Single-residue changes in a nanobody designed against a bacterial SiaC family protein

Target, a SiaC family regulatory phosphoprotein domain-containing protein: MDRLQLPQTERSPLVDFDFDRQQLRLEGESYPEDAAAFFGPLIAALDRYLERLRAEPPASALIVDLRLAYFNSSSAKAFMNIFQRLEAAARDGIEVRVNWHYQTDDETMMEFGEDFREDFQAARFELCVFD

Starting nanobody (VHH): QVQLVESGGGLVQPGGSLRLSCAASGFTISSYFMTWVRQAPGKGPEWIAVIFRRGGPLRTDSTKGRFTISRDNAKNTLYLQMTSLKPEDTALYYCAKITDSGVDDAYRGPGTQVTVSS

The two are predicted to dock like this:
């Protein structure tokens, strides 16, 4: 599948879905004016990609990195949708690792990560502090 | 049995305030992500606020800070404080419990109608 890259904007995160390398990345702030229009195509691409992995399971892990400085409720809905798909893929036998990056003094972002981690049983969801 | 019952809606003039309540039974609200959703005529459902298990509340930018989600764990009740109401806020408002299976398995209440009109 072709690599999907969107640049960071004032209201939307950088997106880098490198499907061939099994590396997906979201970074920055997320409060797009139309969350469905922004995230819909990304989630559709993720669905197609995960079906291909189910058909031909890889030997190496799918790595997903999120480094968010801010997100609103509409983006949280989208992240929950993405996470549900990643956990389902892991329950189907795909090795999945999700890295939630938060800055050392950002207790709020750390708490969101702790809350999301509790919903993962099969996929590995890890909290990754940075300075 | 899991039950969510919303109340506090009604007809209100522009600029007014309402507090919506969502009484939960059959589960502990602080153990789940809880959300307020509105559905306006001709539009899809919009998550206007979510409160996490330990993380602070989030809200949509479309309400421009006029709506605040909160909960009272002792009463097992979720709230939406609405201020500076506008006609575009007219919608059916309901609360939902988000499950481990994600947003598609959310359990919702029947909702309470908010109508903002002169």
């Amino acid at each position: 599948m072709d690599r999907l890259q969107l640049p960071q904007t004032e209201r939307s995160p950088l997106v880098d879905f490198d499907f061939d390398r099994q590396q997906l990345r979201l970074e920055g702030e997320s409060y797009p004016e139309d969350a469905a229009a922004f995230f819909g195509p990304l989630i559709a691409a993720l669905d197609r990609y995960l079906e291909r992995l189910r058909a031909e399971p890889p030997a190496s892990a799918l790595i997903v990195d999120l480094r968010l400085a801010y997100f609103n409720s509409s983006s949280a809905k989208a992240f929950m949708n993405i996470f549900q798909r990643l956990e389902a893929a892991a329950r189907d036998g795909i090795e999945v690792r999700v890295n939630w990056h938060y800055q050392t003094d950002d207790e709020t972002m750390m708490e969101f990560g702790e809350d999301f981690r509790e919903d993962f049983q099969a996929a590995r969801f890890e909290l990754c502090v940075f300075d | 049995q899991v039950q969510l019952v919303e109340s506090g809606g009604g007809l209100v003039q522009p600029g007014g305030s309402l507090r919506l309540s969502c009484a939960a039974s059959g589960f502990t609200i602080s153990s789940y992500f809880m959300t307020w959703v509105r559905q306006a005529p001709g539009k899809g459902p919009e998550w206007i606020a979510v409160i996490f298990r330990r993380g602070g509340p989030l809200r949509t930018d479309s309400t421009k800070g006029r709506f605040t989600i909160s909960r009272d764990n002792a009463k097992n009740t979720l709230y939406l404080q609405m201020t500076s109401l506008k006609p575009e806020d007219t919608a059916l408002y309901y609360c939902a419990k988000i499950t481990d299976s994600g947003v598609d398995d959310a359990y919702r209440g029947p909702g309470t109608q908010v109508t903002v009109s002169s």

The site on the target was largely helical. It combined a hydrophobic patch (M80, F83, F112 and F116), an acidic stretch (E111, E114, D115, E118 and D119) and a loop leading into a helix at Y70 to S74. Residues are numbered sequentially along each chain, without an antibody numbering scheme. All structures and effects on binding were computed rather than measured. Each mutant was made from, and compared with, the best design so far.

The first mutant carried G55K in CDR2, where the glycine backbone had formed a hydrogen bond to target D115. The change was predicted to be tolerated, without benefit, and was not kept. The lysine made a salt bridge with target E111, but the bond to D115 disappeared, as did a salt bridge between binder R54 and target E114. Gains and losses may have cancelled.

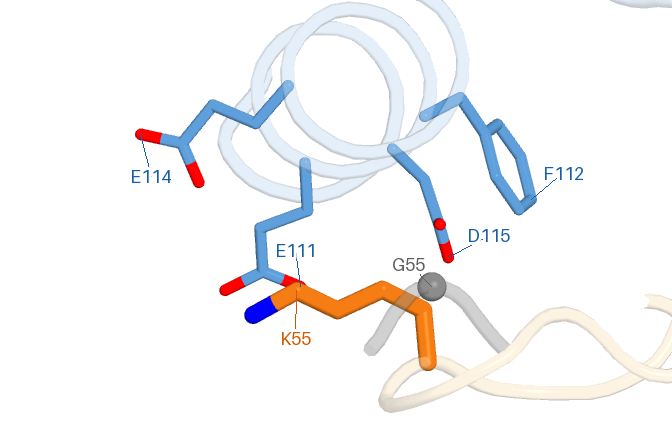
Binder change G55K, with the old residue in gray, the new side chain in orange and target E111, F112, E114 and D115 in blue. Each close-up shows one of several predicted models, with close polar atoms joined by dashes; the text follows the consensus of the predictions, so the two can differ.

V50H replaced a CDR2 valine that rested against target S73. This mutant was expected to be a much weaker binder and was discarded. It could not be placed reliably on the target, so its contacts were unknown. A larger, more polar ring may have been hard to fit beside target S73, which was hydrogen-bonded to the backbone of binder W47, R59 and T60.

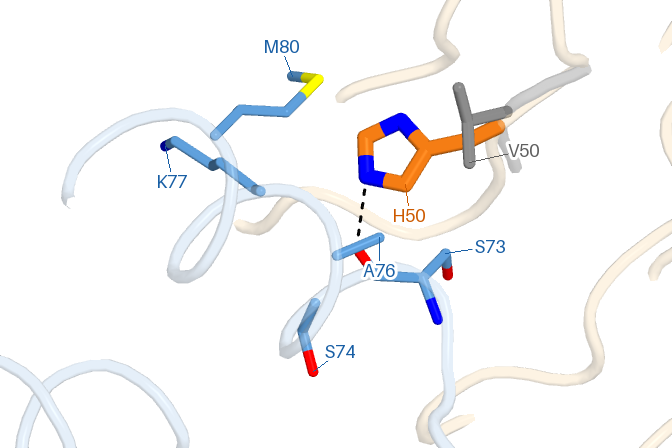
V50H with target S73, S74, A76, K77 and M80.

In CDR1, F33I exchanged a ring that lay against target M80, D115 and F116 for a branched aliphatic side chain. The calculation neither favored nor disfavored it, and F33 stayed. The isoleucine reached only target M80, and binder R54 and G55 lost polar contacts with the acidic stretch. A new backbone hydrogen bond from binder V103 to target Q84 may have offered some compensation.

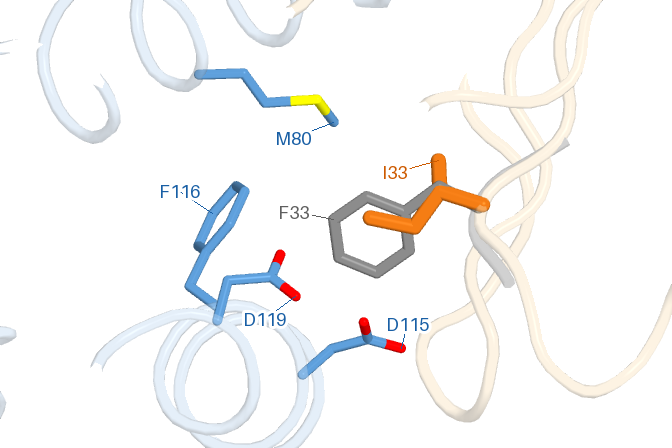
F33I with target M80, D115, F116 and D119.

R53G removed a CDR2 side chain that formed salt bridges with target D115, E118 and D119 and a hydrogen bond to the D115 backbone. The change was predicted to be highly damaging, and the arginine was retained. No dependable binding arrangement emerged for the mutant. The likely cause was the loss of a positive charge facing three carboxylates, although glycine may also have loosened the loop.

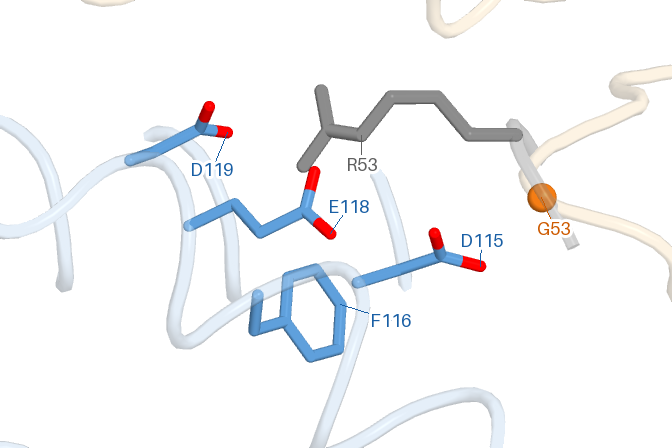
The R53G mutant laid onto the earlier design's pose, with target D115, F116, E118 and D119.

D100I altered a CDR3 aspartate that sat close to target D119. The mutant was predicted to bind more tightly and became the best design so far. The isoleucine contacted target F83, Q84, F116 and D119, and its backbone formed a hydrogen bond to D119. In the binder framework, T60 and D61 gained hydrogen bonds to target S74 and N72, respectively. Relief of repulsion between two negative charges was a plausible reason, though this mutant alone could not separate that from the added packing.

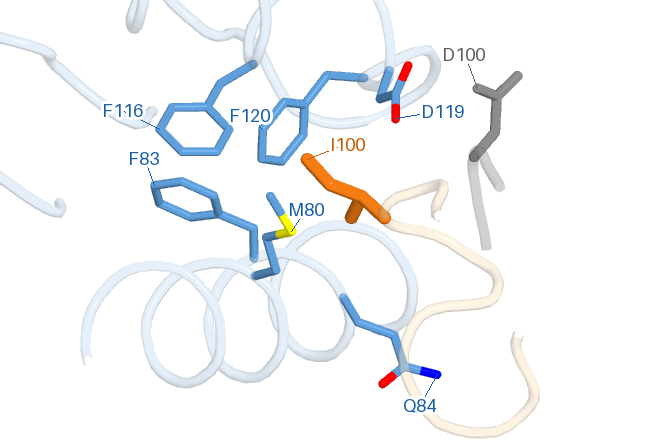
D100I, with the old binder laid onto the new pose, beside target F83, Q84, F116 and D119.

Further along CDR3, G102D placed a side chain where glycine had made no lasting contact with the target. It was computed to be favorable and was carried forward with I100. The aspartate only grazed target Q84, while neighboring binder S101 gained a backbone hydrogen bond to that residue. An indirect effect on loop shape was possible, but the aspartate's own contacts did not explain the result.

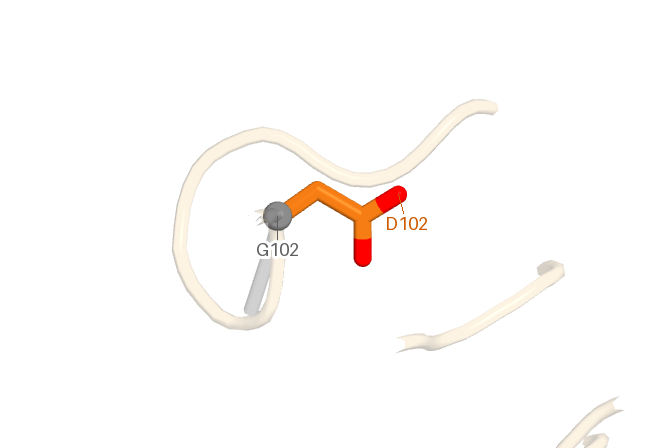
G102D, with no target residue close enough to be drawn.

G56M changed a CDR2 glycine that had only marginal contact with target F112. The calculation favored this mutant, and M56 joined I100 and D102 in the best design so far. The methionine lay against target E111 and F112. Elsewhere, binder D61 traded its salt bridge with target R11 for a hydrogen bond to target Y70, and binder G55 and I100 lost contacts with target D115 and F120, respectively. Fuller coverage of the F112 ring may have outweighed those losses.

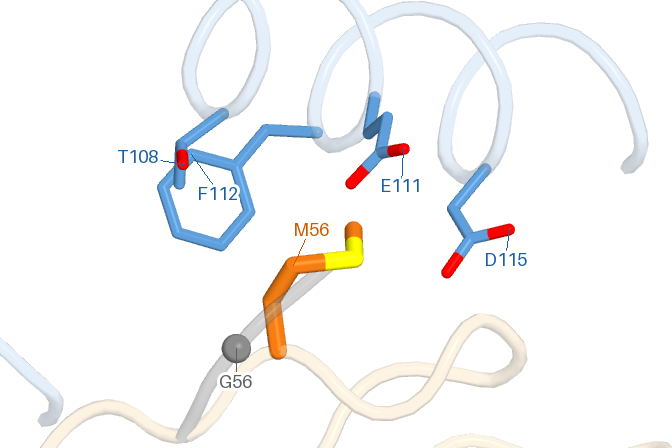
G56M with target T108, E111, F112 and D115.

R54H replaced a CDR2 arginine that touched target E111 and formed salt bridges with E114, D115 and E118. The change was computed to be neutral and was not adopted. Histidine gave up the salt bridges, but still touched target E111, kept the backbone hydrogen bond to D115 and added another bond to that residue. A full positive charge therefore seemed dispensable here.

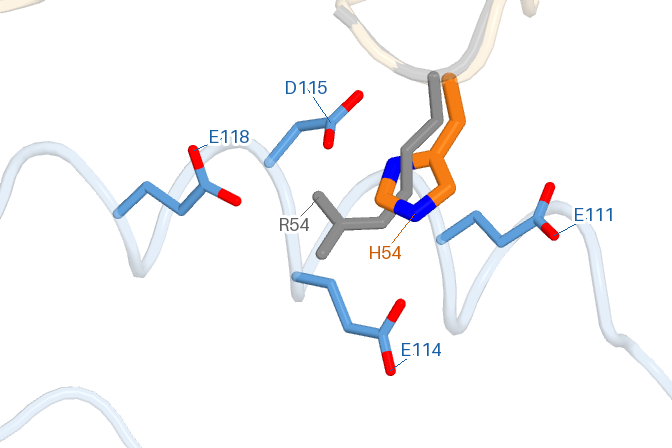
R54H with target E111, E114, D115 and E118.

I100L moved the branch point of a side chain that by then contacted target M80, F83, Q84, F116 and D119. The mutant was expected to bind about equally well, so I100 remained. Leucine preserved most of the packing but lost target F116 and the backbone hydrogen bond to D119. The exact shape of this side chain appeared to matter little.

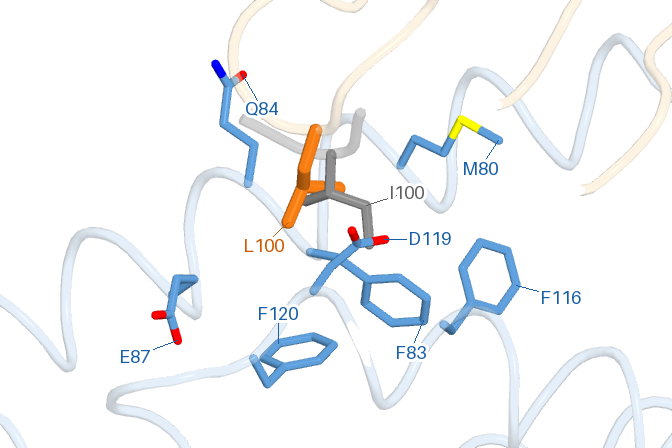
I100L with target M80, F83, Q84, F116 and D119.

R54Y put an aromatic ring in place of the arginine paired with target E114, D115 and E118. Predicted binding was essentially unchanged, and R54 was kept. The tyrosine lay along the same three residues, formed a hydrogen bond to E118 and retained the backbone bond to D115. Arginine, histidine and tyrosine all shared that backbone bond and offered polar groups to the acidic stretch, which may explain their equivalence.

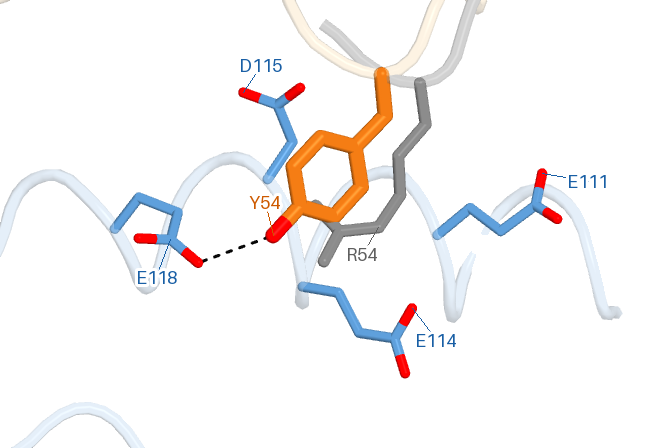
R54Y with target E111, E114, D115 and E118.

I100F enlarged the CDR3 residue that faced target M80, F83, Q84, F116 and D119. It was predicted to be tolerated but no more advantageous, and was set aside. The ring extended to target F120, and the backbone hydrogen bond shifted from target D119 to Q84. Binder D104 gained a salt bridge with target K77, while binder R54 lost one with target D115. More hydrophobic surface here apparently brought no net return.

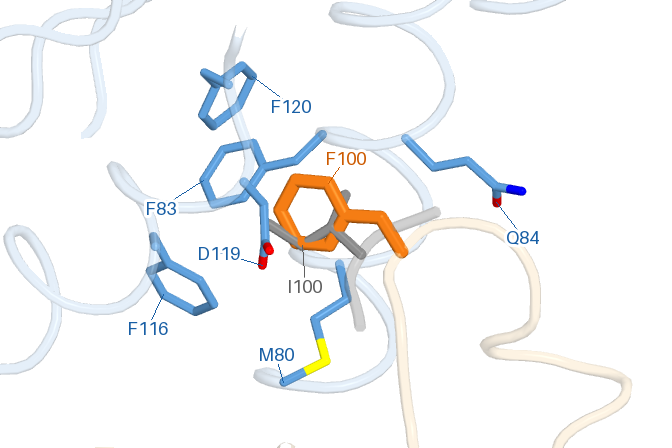
I100F with target M80, F83, Q84, F116, D119 and F120.

I100G removed the same isoleucine side chain from its place against the target's hydrophobic patch. This mutant was computed to be about as favorable as the best design so far, which stayed as it was. Glycine merely brushed target Q84 and D119, while binder F52 gained contact with target M80 and binder D104 bonded to target N81. Since glycine, leucine and phenylalanine all matched isoleucine, the earlier gain from D100I probably came mainly from removing the aspartate.

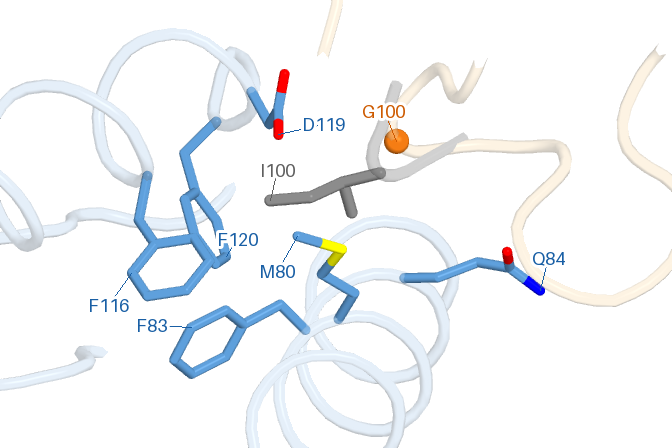
I100G with target M80, F83, Q84, F116 and D119.

M56S shortened the CDR2 side chain lying against target E111 and F112. The calculation showed no clear preference, and methionine was retained. Serine lost target E111 but still packed against F112. A long hydrophobic chain thus seemed unnecessary, and the advantage over glycine may have come from contact with F112 or from a less flexible backbone.

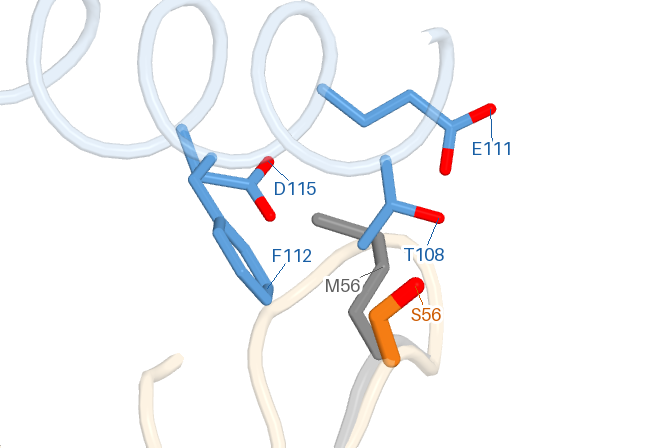
M56S with target T108, E111, F112 and D115.

T99R introduced a positive charge at a CDR3 position in slight contact with target D119. The mutant was predicted to bind neither more tightly nor more weakly and was not taken forward. The arginine remained as peripheral as the threonine and formed no salt bridge, suggesting that a nearby opposite charge was not enough without suitable geometry.

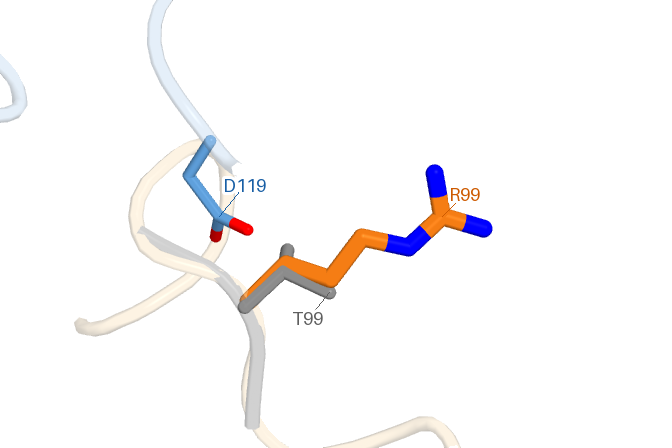
T99R with target D119.

D104Q neutralized a CDR3 aspartate that skimmed target N81, Q84 and R85. It was expected to leave binding much the same, and D104 stayed. Glutamine made the same faint contacts, consistent with a position at the rim of the interface.

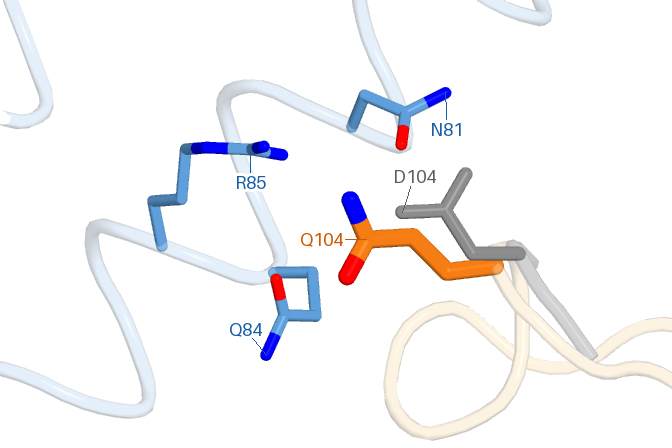
D104Q with target N81, Q84 and R85.

D102G restored the starting glycine in place of the aspartate that grazed target Q84. The reversal was predicted to be tolerated, with no advantage, so D102 was kept. Glycine again had no persistent target contact. The earlier benefit of aspartate was therefore not evident in a design that now contained M56. It may have depended on the rest of the sequence or reflected uncertainty in the calculation, and the contacts did not settle which.

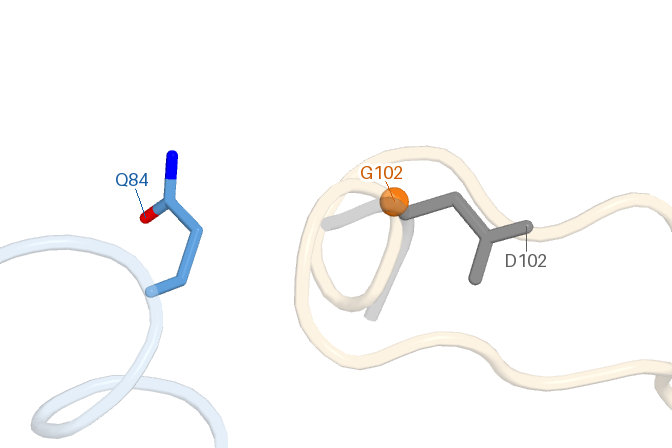
D102G with target Q84.

L58F changed a CDR2 leucine nestled among target F71, N72, S73 and F112. The mutant was strongly disfavored by the calculation and was rejected. Phenylalanine touched the same residues, but binder F52 lost contact with target F71, and binder D61 lost its hydrogen bonds to target Y70 and N72. New contacts from binder F52 to target M80 and binder I100 to target F120 did not compensate. The bulkier ring probably disturbed the fit of its neighbors along the target loop.

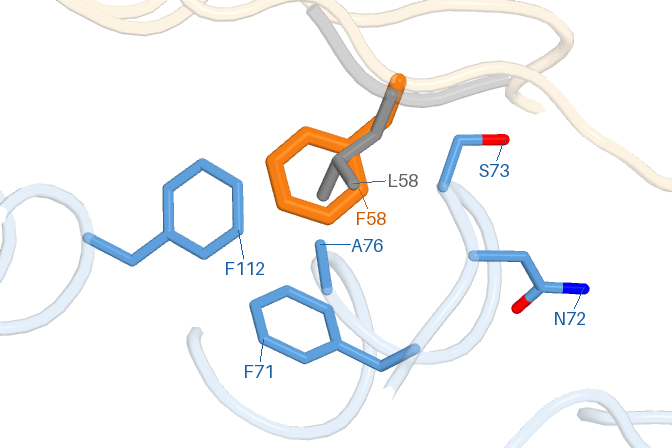
L58F with target F71, N72, S73, A76 and F112.

The best design overall carried D100I, G102D and G56M. It was expected to be a much stronger binder than the starting nanobody, and its interface was modelled with confidence.

Final nanobody: QVQLVESGGGLVQPGGSLRLSCAASGFTISSYFMTWVRQAPGKGPEWIAVIFRRGMPLRTDSTKGRFTISRDNAKNTLYLQMTSLKPEDTALYYCAKITISDVDDAYRGPGTQVTVSS

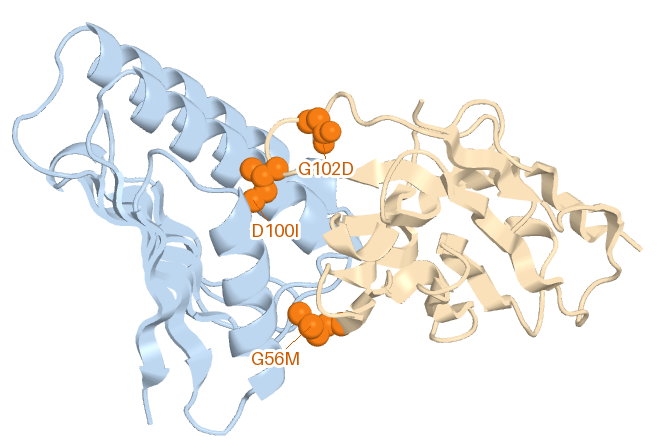
The whole final complex, with the target in pale blue, the binder in pale orange and the side chains that differ from the start as orange spheres.

Taken together, the predictions favored an interface carried mainly by CDR2 and the adjoining framework. Its most sensitive positions called for a compact side chain at binder V50 against target S73, a positive charge at binder R53 facing target E118 and D119, and a medium-sized aliphatic residue at binder L58 against target F71 and F112. Binder F52 on the hydrophobic patch and the backbone hydrogen bonds from binder W47, R59 and T60 to target S73 also supported the modelled interface, although these positions were never varied.

Elsewhere the predicted preferences were looser. Binder position 56 favored a side chain that reached target F112, whether methionine or serine, and position 100 accepted every uncharged residue tried. Position 54 accepted arginine, histidine or tyrosine, position 33 either of two hydrophobic residues, and positions 99 and 104 a change of charge, while the case for aspartate at 102 remained uncertain. The features to avoid in the binder, according to the calculations, were a bulky ring at 50 or 58, loss of the arginine at 53, and a negative charge at 100 beside target D119.